# Side-chain changes in a nanobody modelled against a bacterial hydrogenase maturation protease

The starting design was a 124-residue nanobody that sat side-on against a bacterial hydrogenase maturation protease, using its framework as well as its CDR loops. All structures and effects on binding were computed, and none was measured.

Target sequence: MSSRGDKLIFGLGNPILSDDSLGIRVVERLMAEHRDNGVVFETGSIGGFRILDVINGFKEVVFVDSTPGENPGSFKKLGLEDLSHSWHLTSPHTINLYTAIHLGNRLGMEMPEDIRIYVMEVNPNQEFGEELSDEVKKNIDSFVEFIKKEELGG

Starting design: QVQLVESGGGLVQAGDSLTLSCAASGRTSNIQESGWFRQHPGKEREFVASIDGASGSTYYADSVKGRFTISRDDVKNMVYLQMNSLKPEDTAVYYCAALAPIDSKGTYEEQVYWGQGTQVTVSS

Predicted complex (target, then binder):
Amino acid sequence: MSSRGDKLIFGLGNPILSDDSLGIRVVERLMAEHRDNGVVFETGSIGGFRILDVINGFKEVVFVDSTPGENPGSFKKLGLEDLSHSWHLTSPHTINLYTAIHLGNRLGMEMPEDIRIYVMEVNPNQEFGEELSDEVKKNIDSFVEFIKKEELGG
Amino acid sequence: QVQLVESGGGLVQAGDSLTLSCAASGRTSNIQESGWFRQHPGKEREFVASIDGASGSTYYADSVKGRFTISRDDVKNMVYLQMNSLKPEDTAVYYCAALAPIDSKGTYEEQVYWGQGTQVTVSS
Repeated sequence: MSSRGDKLIFGLGNPILSDDSLGIRVVERLMAEHRDNGVVFETGSIGGFRILDVINGFKEVVFVDSTPGENPGSFKKLGLEDLSHSWHLTSPHTINLYTAIHLGNRLGMEMPEDIRIYVMEVNPNQEFGEELSDEVKKNIDSFVEFIKKEELGG
Repeated sequence: QVQLVESGGGLVQAGDSLTLSCAASGRTSNIQESGWFRQHPGKEREFVASIDGASGSTYYADSVKGRFTISRDDVKNMVYLQMNSLKPEDTAVYYCAALAPIDSKGTYEEQVYWGQGTQVTVSS
């Protein structure tokens, strides 16, 4: 058993940029429905060396994010090799997750054995605001249920 | 190519304060982020604090939040860790770290540079 628990589910995004808040909102809904069983829920942004602090000590880590795309509302599960499709894990000014895992292993930190990423496509042109677009609103319930079934047992 | 040298470690009593310094030299204009890690005896190295090179935004591990402050002086190429209200649990070797990415085609290569570490010992 890992030192911080079995699983982390982390919602990525910016709460004041409309659909860019999607990962945060999804994880907040999952957290409201699921309080126990060794799963830790967090939300926010991740950058640089913080990634090591966030993931250290968990056996499994799940990220929930958005990705710009032509079909807003469509969603899918990604592996680590598809990291370029996660909007907030691929910033050009931060250590990427792949490099962070390698660094953590070299330092003897307790890196996760498994990482899964869930993304929903959103319009690449985001505006300030707290309202989700209609296409995201239409599909967010399905996205939440998908993740819940895959990660939390339904 | 960045070289980092820590200083300011030592033996102090619980409740004391101590300031660690990290001097950077070499290609310091490439540094995107600086931070502090520590390694307790017999344990893995853990994150302590970081400061973004562009925005100056800071982030702290929960165990030090409210007691430690990271700061920088871009003119002197210095990064500091102010440690207040020290506890015996803070006893560790403290390492300065700098992230300086490399533009390598088709790879996730970023360079993390480390100092040699400075010992902080907090007696009860």

Residues are numbered sequentially along each chain, without an antibody numbering scheme.

The interface centred on the target's helical Phe49, which was surrounded by the binder's Glu33, Phe37, Phe47, Ser50, Ala97, Leu99 and Val112. Glu33 also hydrogen-bonded to the Phe49 backbone. On one flank, binder Tyr59 lay against target Arg50 and Asp53, hydrogen-bonding to the latter. On the other, binder Trp114 covered target Leu103 and Leu107. Each trial was compared with the baseline, the best design up to that point.

## Trial 1: Q32R/K105S/E110I

With Q32R in CDR1 and K105S/E110I in CDR3, the target was predicted to find the binder an essentially unchanged partner. Ile110 reached the target's Thr94 and Ile95, whereas Glu110 had made no lasting contact. However, Arg32 only grazed target Pro92 and His93, where Gln32 had rested against His93. Position 105 stayed out of the interface. A small gain and loss may have cancelled, and the starting design remained the baseline.

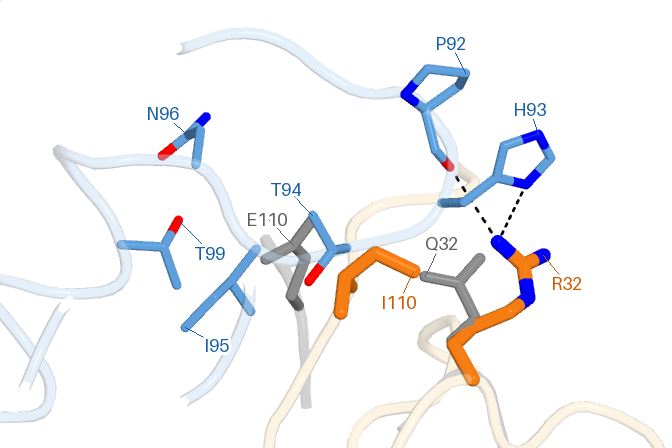
E110I and Q32R near target His93, Thr94 and Ile95, with old side chains in gray, new ones in orange and target residues in blue. Here and below, any dashes link polar atoms that lie close in one sampled model; the discussion ignores those that don't recur across predictions.

## Trial 2: S104P/E110I

The predicted effect of S104P/E110I, both in CDR3, was unfavorable for binding. Neither original residue had held a stable contact, and the variant could not be placed with confidence. Because Ile110 had been tolerated in trial 1, the likelier cause was Pro104, which could have restricted the loop's backbone. The pair was discarded.

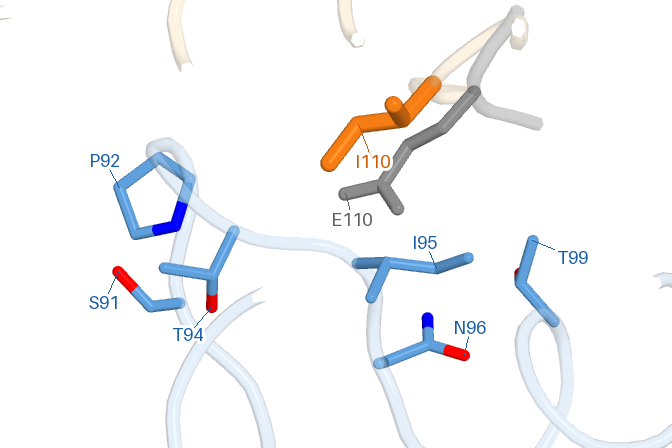
E110I beside target Thr94, Ile95 and Thr99.

## Trial 3: E110I/Q111D/V112A

With E110I/Q111D/V112A in CDR3, the binder was predicted to outbind the baseline. Positions 110 and 111, previously unengaged, both found partners: Ile110 formed a backbone hydrogen bond with target Thr99, and Asp111 formed a salt bridge with target Arg106. The smaller Ala112 kept valine's contacts with target Phe49 and Leu103, while binder Leu99 exchanged target Ile95 for Gly48. The strand may have settled closer to the target, although no single change could be credited. All three entered the baseline.

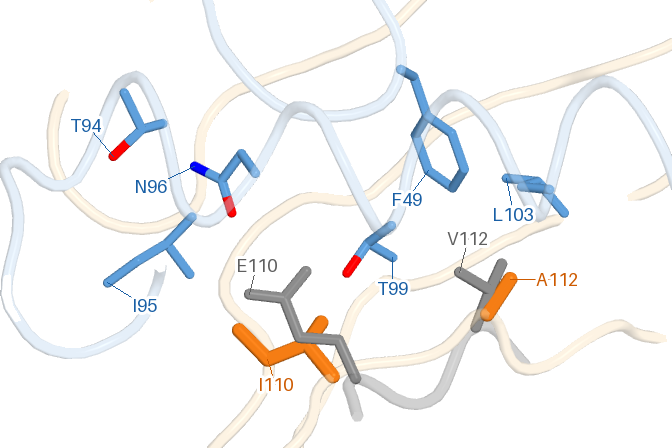
V112A and E110I with target Phe49, Ile95, Thr99 and Leu103.

## Trial 4: E33T/A97G/L99N

The model suggested that E33T in CDR1, together with A97G/L99N in CDR3, left affinity far lower than before. All three original residues had touched target Phe49, and no reliable pose emerged without them. Threonine was probably too short to preserve the Glu33 hydrogen bond, while glycine and asparagine would have offered the ring less nonpolar surface. None was kept.

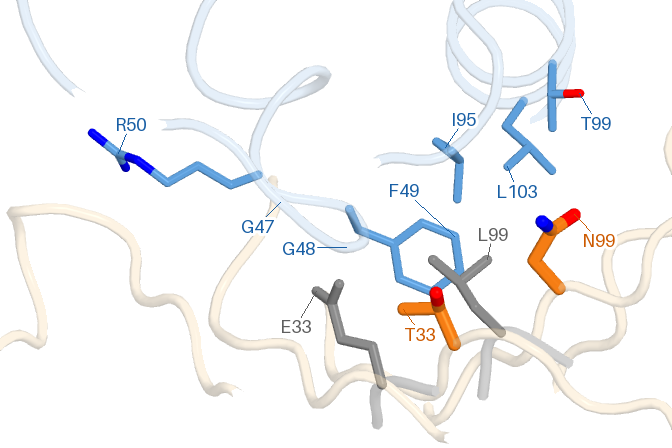
E33T and L99N around target Gly48, Phe49 and Ile95.

## Trial 5: S50V/I110F

For S50V in CDR2 with I110F in CDR3, the computed verdict was a loss. Val50 touched target Phe49 as serine had, and Phe110 retained the backbone hydrogen bond to target Thr99 while adding contact with Ile95. These contacts did not explain the decline, and the baseline stood.

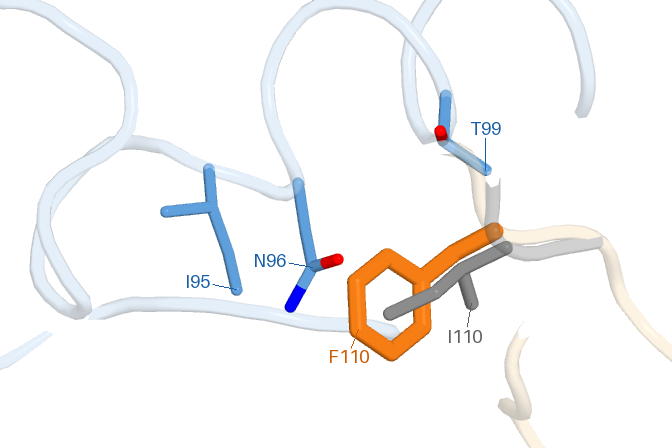
I110F next to target Ile95, Asn96 and Thr99.

## Trial 6: G35Y

With G35Y engineered into CDR1, the target was expected to find the binder a much looser partner. Gly35 had lain just within reach of target Phe49, and the tyrosine variant had no dependable pose. A large ring here probably competed for the space that Phe49 occupied. Glycine was retained.

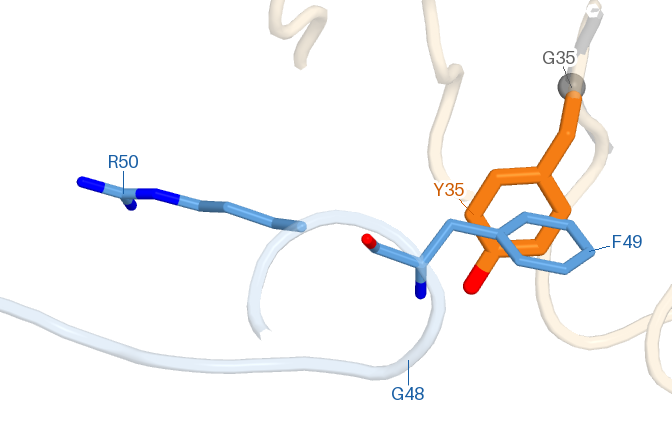
G35Y laid onto the earlier design's pose, with target Gly48, Phe49 and Arg50.

## Trial 7: Y59W

The CDR2 change Y59W was predicted to be roughly neutral for binding. Like tyrosine, tryptophan lay against target Arg50 and Asp53 and hydrogen-bonded to Asp53, consistent with both being aromatic hydrogen-bond donors. Binder Leu99 and Ile110 also picked up contact with target Ile95, to no clear benefit. Tyr59 stayed in the baseline.

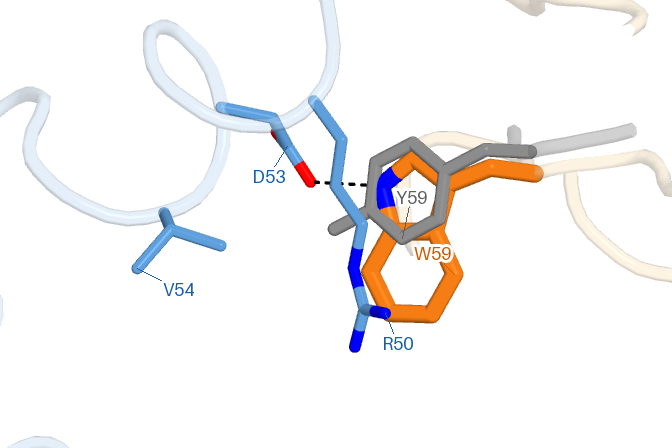
Y59W alongside target Arg50, Asp53 and Val54.

## Trial 8: E33K/L99W

With E33K in CDR1 and L99W in CDR3, the binder was predicted to underperform the baseline by a wide margin. Both original residues had bordered target Gly48 and Phe49, and the variant's placement was uncertain. Lysine reversed the charge and could not accept a hydrogen bond as glutamate could, while tryptophan may have crowded Phe49. Either could have been responsible, and both were dropped.

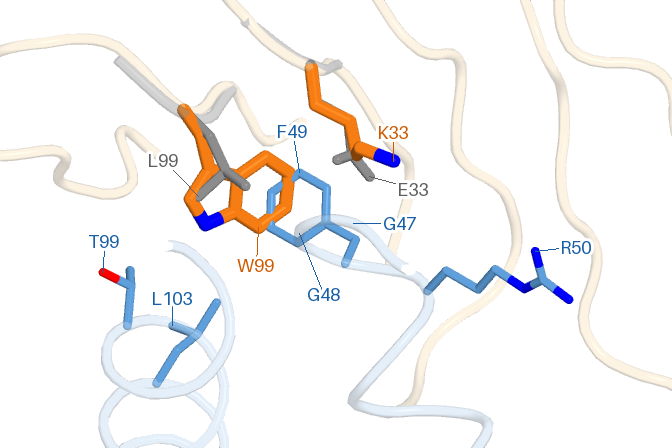
E33K and L99W laid onto the earlier design's pose, near target Gly48, Phe49 and Arg50.

## Trial 9: G35A/D111E

The model suggested that G35A in CDR1 with D111E in CDR3 left affinity about where it was. Ala35 met target Phe49 more fully than glycine had, so there appeared to be room for a methyl group. The longer Glu111 lost the salt bridge to target Arg106, while binder Ile110 gained contact with target Thr94 and Ile95, and binder Leu99 with Ile95. Either the added packing offset the lost bridge or the bridge contributed little. The baseline was unchanged.

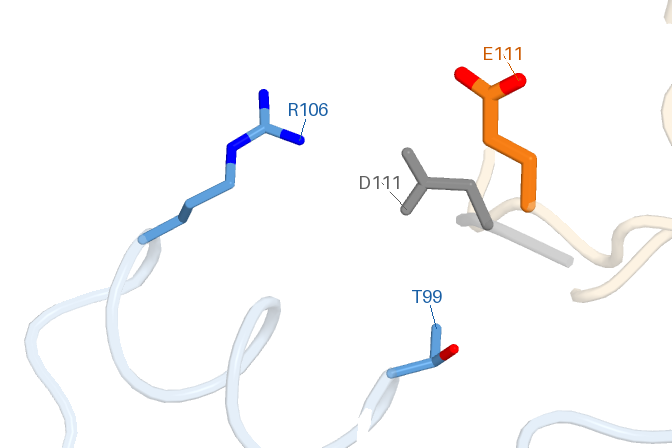
D111E with target Thr99 and Arg106.

## Trial 10: S34E/D111P

For S34E in CDR1 with D111P in CDR3, the computed verdict was a large loss. Ser34 had been at the fringe of target Phe49 and Asp111 had paired with target Arg106, but the variant yielded no trustworthy pose. Since trial 9 had tolerated losing that salt bridge, backbone distortion by proline or a poorly accommodated charge at position 34 seemed more plausible causes. Neither change was adopted.

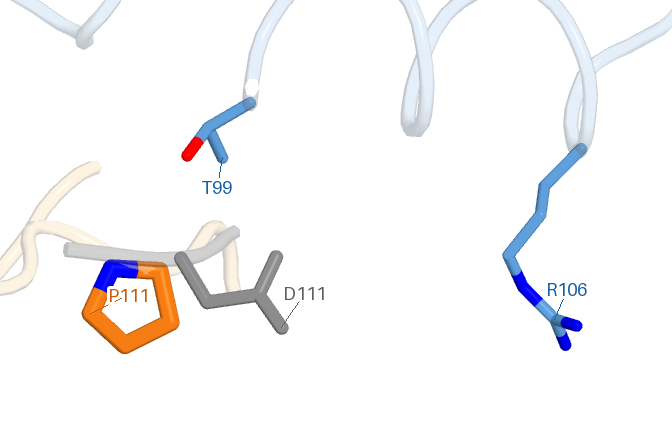
D111P near target Thr99 and Arg106.

## Trial 11: Q32R/G53S

With Q32R in CDR1 and G53S in CDR2, the target was predicted to find the binder a tighter partner. Gln32 had no persistent contact in this baseline, whereas the longer Arg32 lay against target His93. Binder position 53 touched the target neither before nor after. Binder Ile110 also gained contact with target Thr94 and Ile95, and binder Leu99 with Ile95. Arginine was the more direct explanation, but it had brought no net gain among the changes of trial 1, and serine could have influenced CDR2 shape. Both were carried forward.

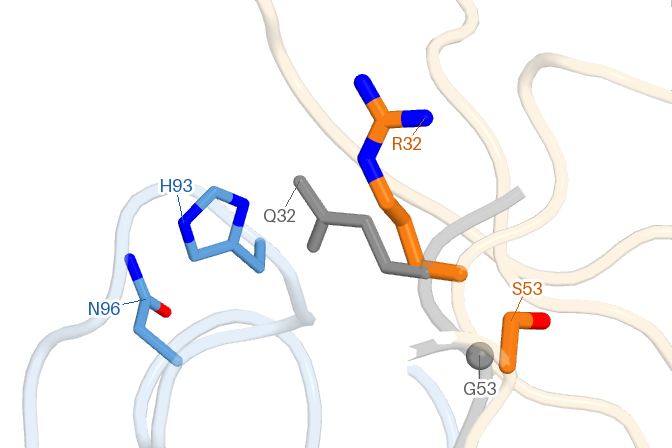
Q32R and G53S with target His93 and Asn96.

## Trial 12: R32Q/I102P/I110L

The predicted effect of R32Q in CDR1 with I102P/I110L in CDR3 was strongly unfavorable. Reverting to Gln32 gave up target His93. Leu110 touched only target Thr99, whereas isoleucine had spanned His93, Thr94 and Ile95. Position 102 remained off the target. The Asp111 salt bridge also disappeared, as did the contacts of binder Arg45 with target Leu107 and binder Leu99 with target Ile95. Such widespread losses suggested a shift in seating, perhaps from proline or from leucine's different branching. The baseline was kept.

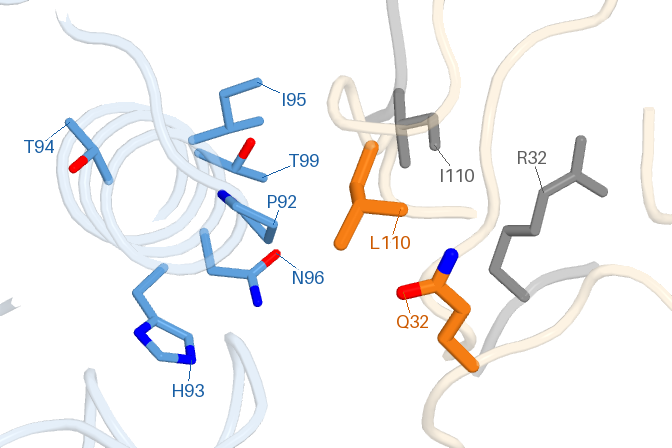
I110L and R32Q along target His93, Thr94, Ile95 and Thr99.

## Trial 13: S50V/A98Y

With S50V in CDR2 and A98Y in CDR3, the binder was predicted to fall far short of the baseline. Ser50 had contacted target Phe49 and Ala98 had just brushed it, but no convincing pose was found for the variant. Both changes added bulk near that ring. Val50 had now featured in two predicted losses, though never alone, and the deeper loss here may have reflected Tyr98. Both were set aside.

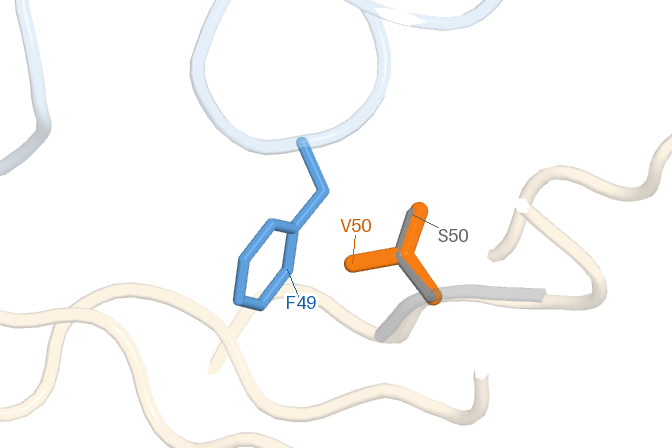
S50V laid onto the earlier design's pose, beside target Phe49.

## Trial 14: L99A

The model suggested that L99A in CDR3 left affinity higher than before. Alanine gave up leucine's contact with target Gly48 but still met Phe49 and Ile95. Binder Glu33 gained a hydrogen bond to target Thr94, and binder Phe47 reached target Arg50. Trimming the side chain while keeping it nonpolar apparently let its neighbours approach more closely. This reading was compatible with the earlier losses involving polar asparagine and bulky tryptophan here. Ala99 joined the baseline.

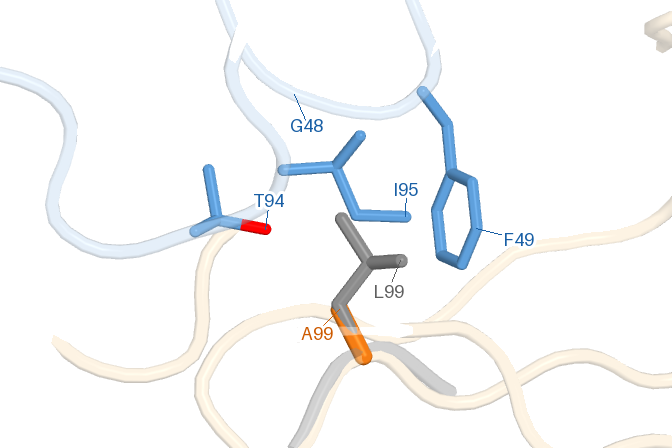
L99A among target Gly48, Phe49, Thr94 and Ile95.

## Trial 15: E33Q

For E33Q in CDR1, the computed verdict was a large loss. Glu33 had lain against target Gly48 and Phe49, hydrogen-bonding to both the Phe49 backbone and Thr94. Glutamine is nearly the same size, yet the variant had no well-defined pose. This pointed to a need for the carboxylate itself, with its charge and two accepting oxygens, and fitted the results with threonine and lysine. Glu33 was retained.

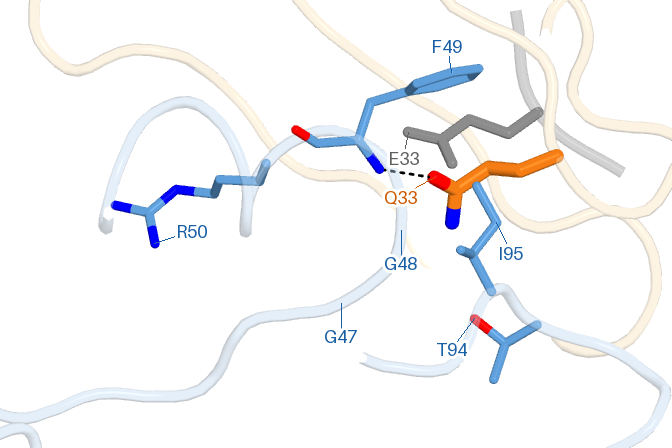
E33Q with target Gly48, Phe49 and Thr94.

## Trial 16: R32H/E33G/S34I

With R32H/E33G/S34I engineered into CDR1, the target was expected to find the binder a far looser partner. In the baseline, Arg32 had contacted target His93 and Thr94 and hydrogen-bonded to the His93 backbone, Glu33 had made its two hydrogen bonds, and Ser34 had skirted target Phe49. The variant could not be positioned reliably. Given trial 15, removing the carboxylate may have been enough, so little could be concluded about His32 or Ile34. The changes were not kept.

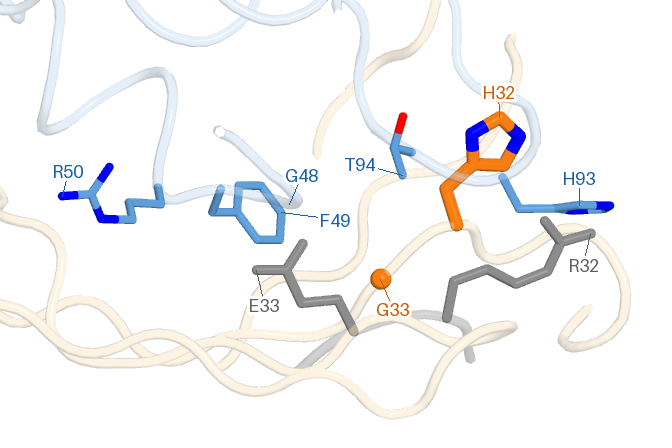
R32H and E33G near target Phe49, His93 and Thr94.

## The final design

The best design overall came from trial 14 and carried Q32R/G53S/L99A/E110I/Q111D/V112A. Its predicted binding was far better than that of the starting design, and its interface was modelled with moderate confidence.

Final sequence: QVQLVESGGGLVQAGDSLTLSCAASGRTSNIRESGWFRQHPGKEREFVASIDSASGSTYYADSVKGRFTISRDDVKNMVYLQMNSLKPEDTAVYYCAAAAPIDSKGTYEIDAYWGQGTQVTVSS

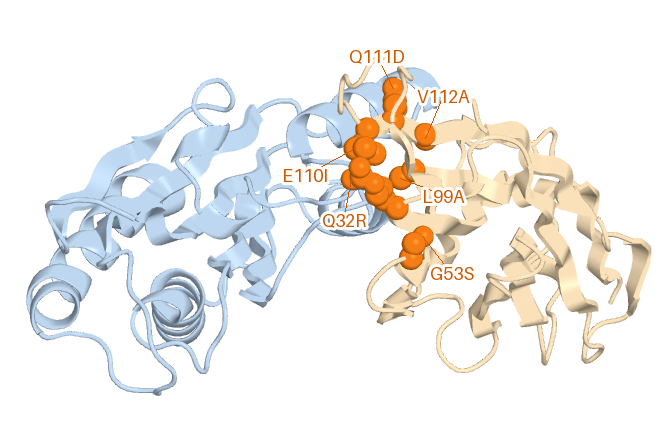
The final complex, with the target in pale blue, the binder in pale orange and side chains that differ from the start as orange spheres.

## What the predictions favored against this target

The predictions favored an uncrowded pocket for target Phe49, walled by the binder's Phe37 and Phe47 and lined with small residues: glycine or alanine at 35, serine at 50, and alanine at 97, 99 and 112. The clearest requirement was binder Glu33, which hydrogen-bonded to the target's Phe49 backbone and Thr94. Every variant that replaced it fared far worse.

Around this core, the favored binder had long-reaching Arg32 and branched, nonpolar Ile110 against the target's His93–Ile95 loop, although neither was tested alone. An aromatic hydrogen-bond donor at binder position 59, tyrosine or tryptophan, suited target Arg50 and Asp53. Binder Asp111 paired with target Arg106, but that bridge was not shown to be essential. The framework's Glu44, Arg45 and Trp114 covered the target's Leu103, Leu107, Gly108 and Met109 throughout the final interface's other flank and were never varied.

The predictions argued most directly against losing the carboxylate at binder position 33 or placing a large ring at 35. On the weaker evidence of combined changes, they also disfavored added bulk at 50, 98 or 99, larger residues at 34, and proline at 102, 104 or 111 in CDR3.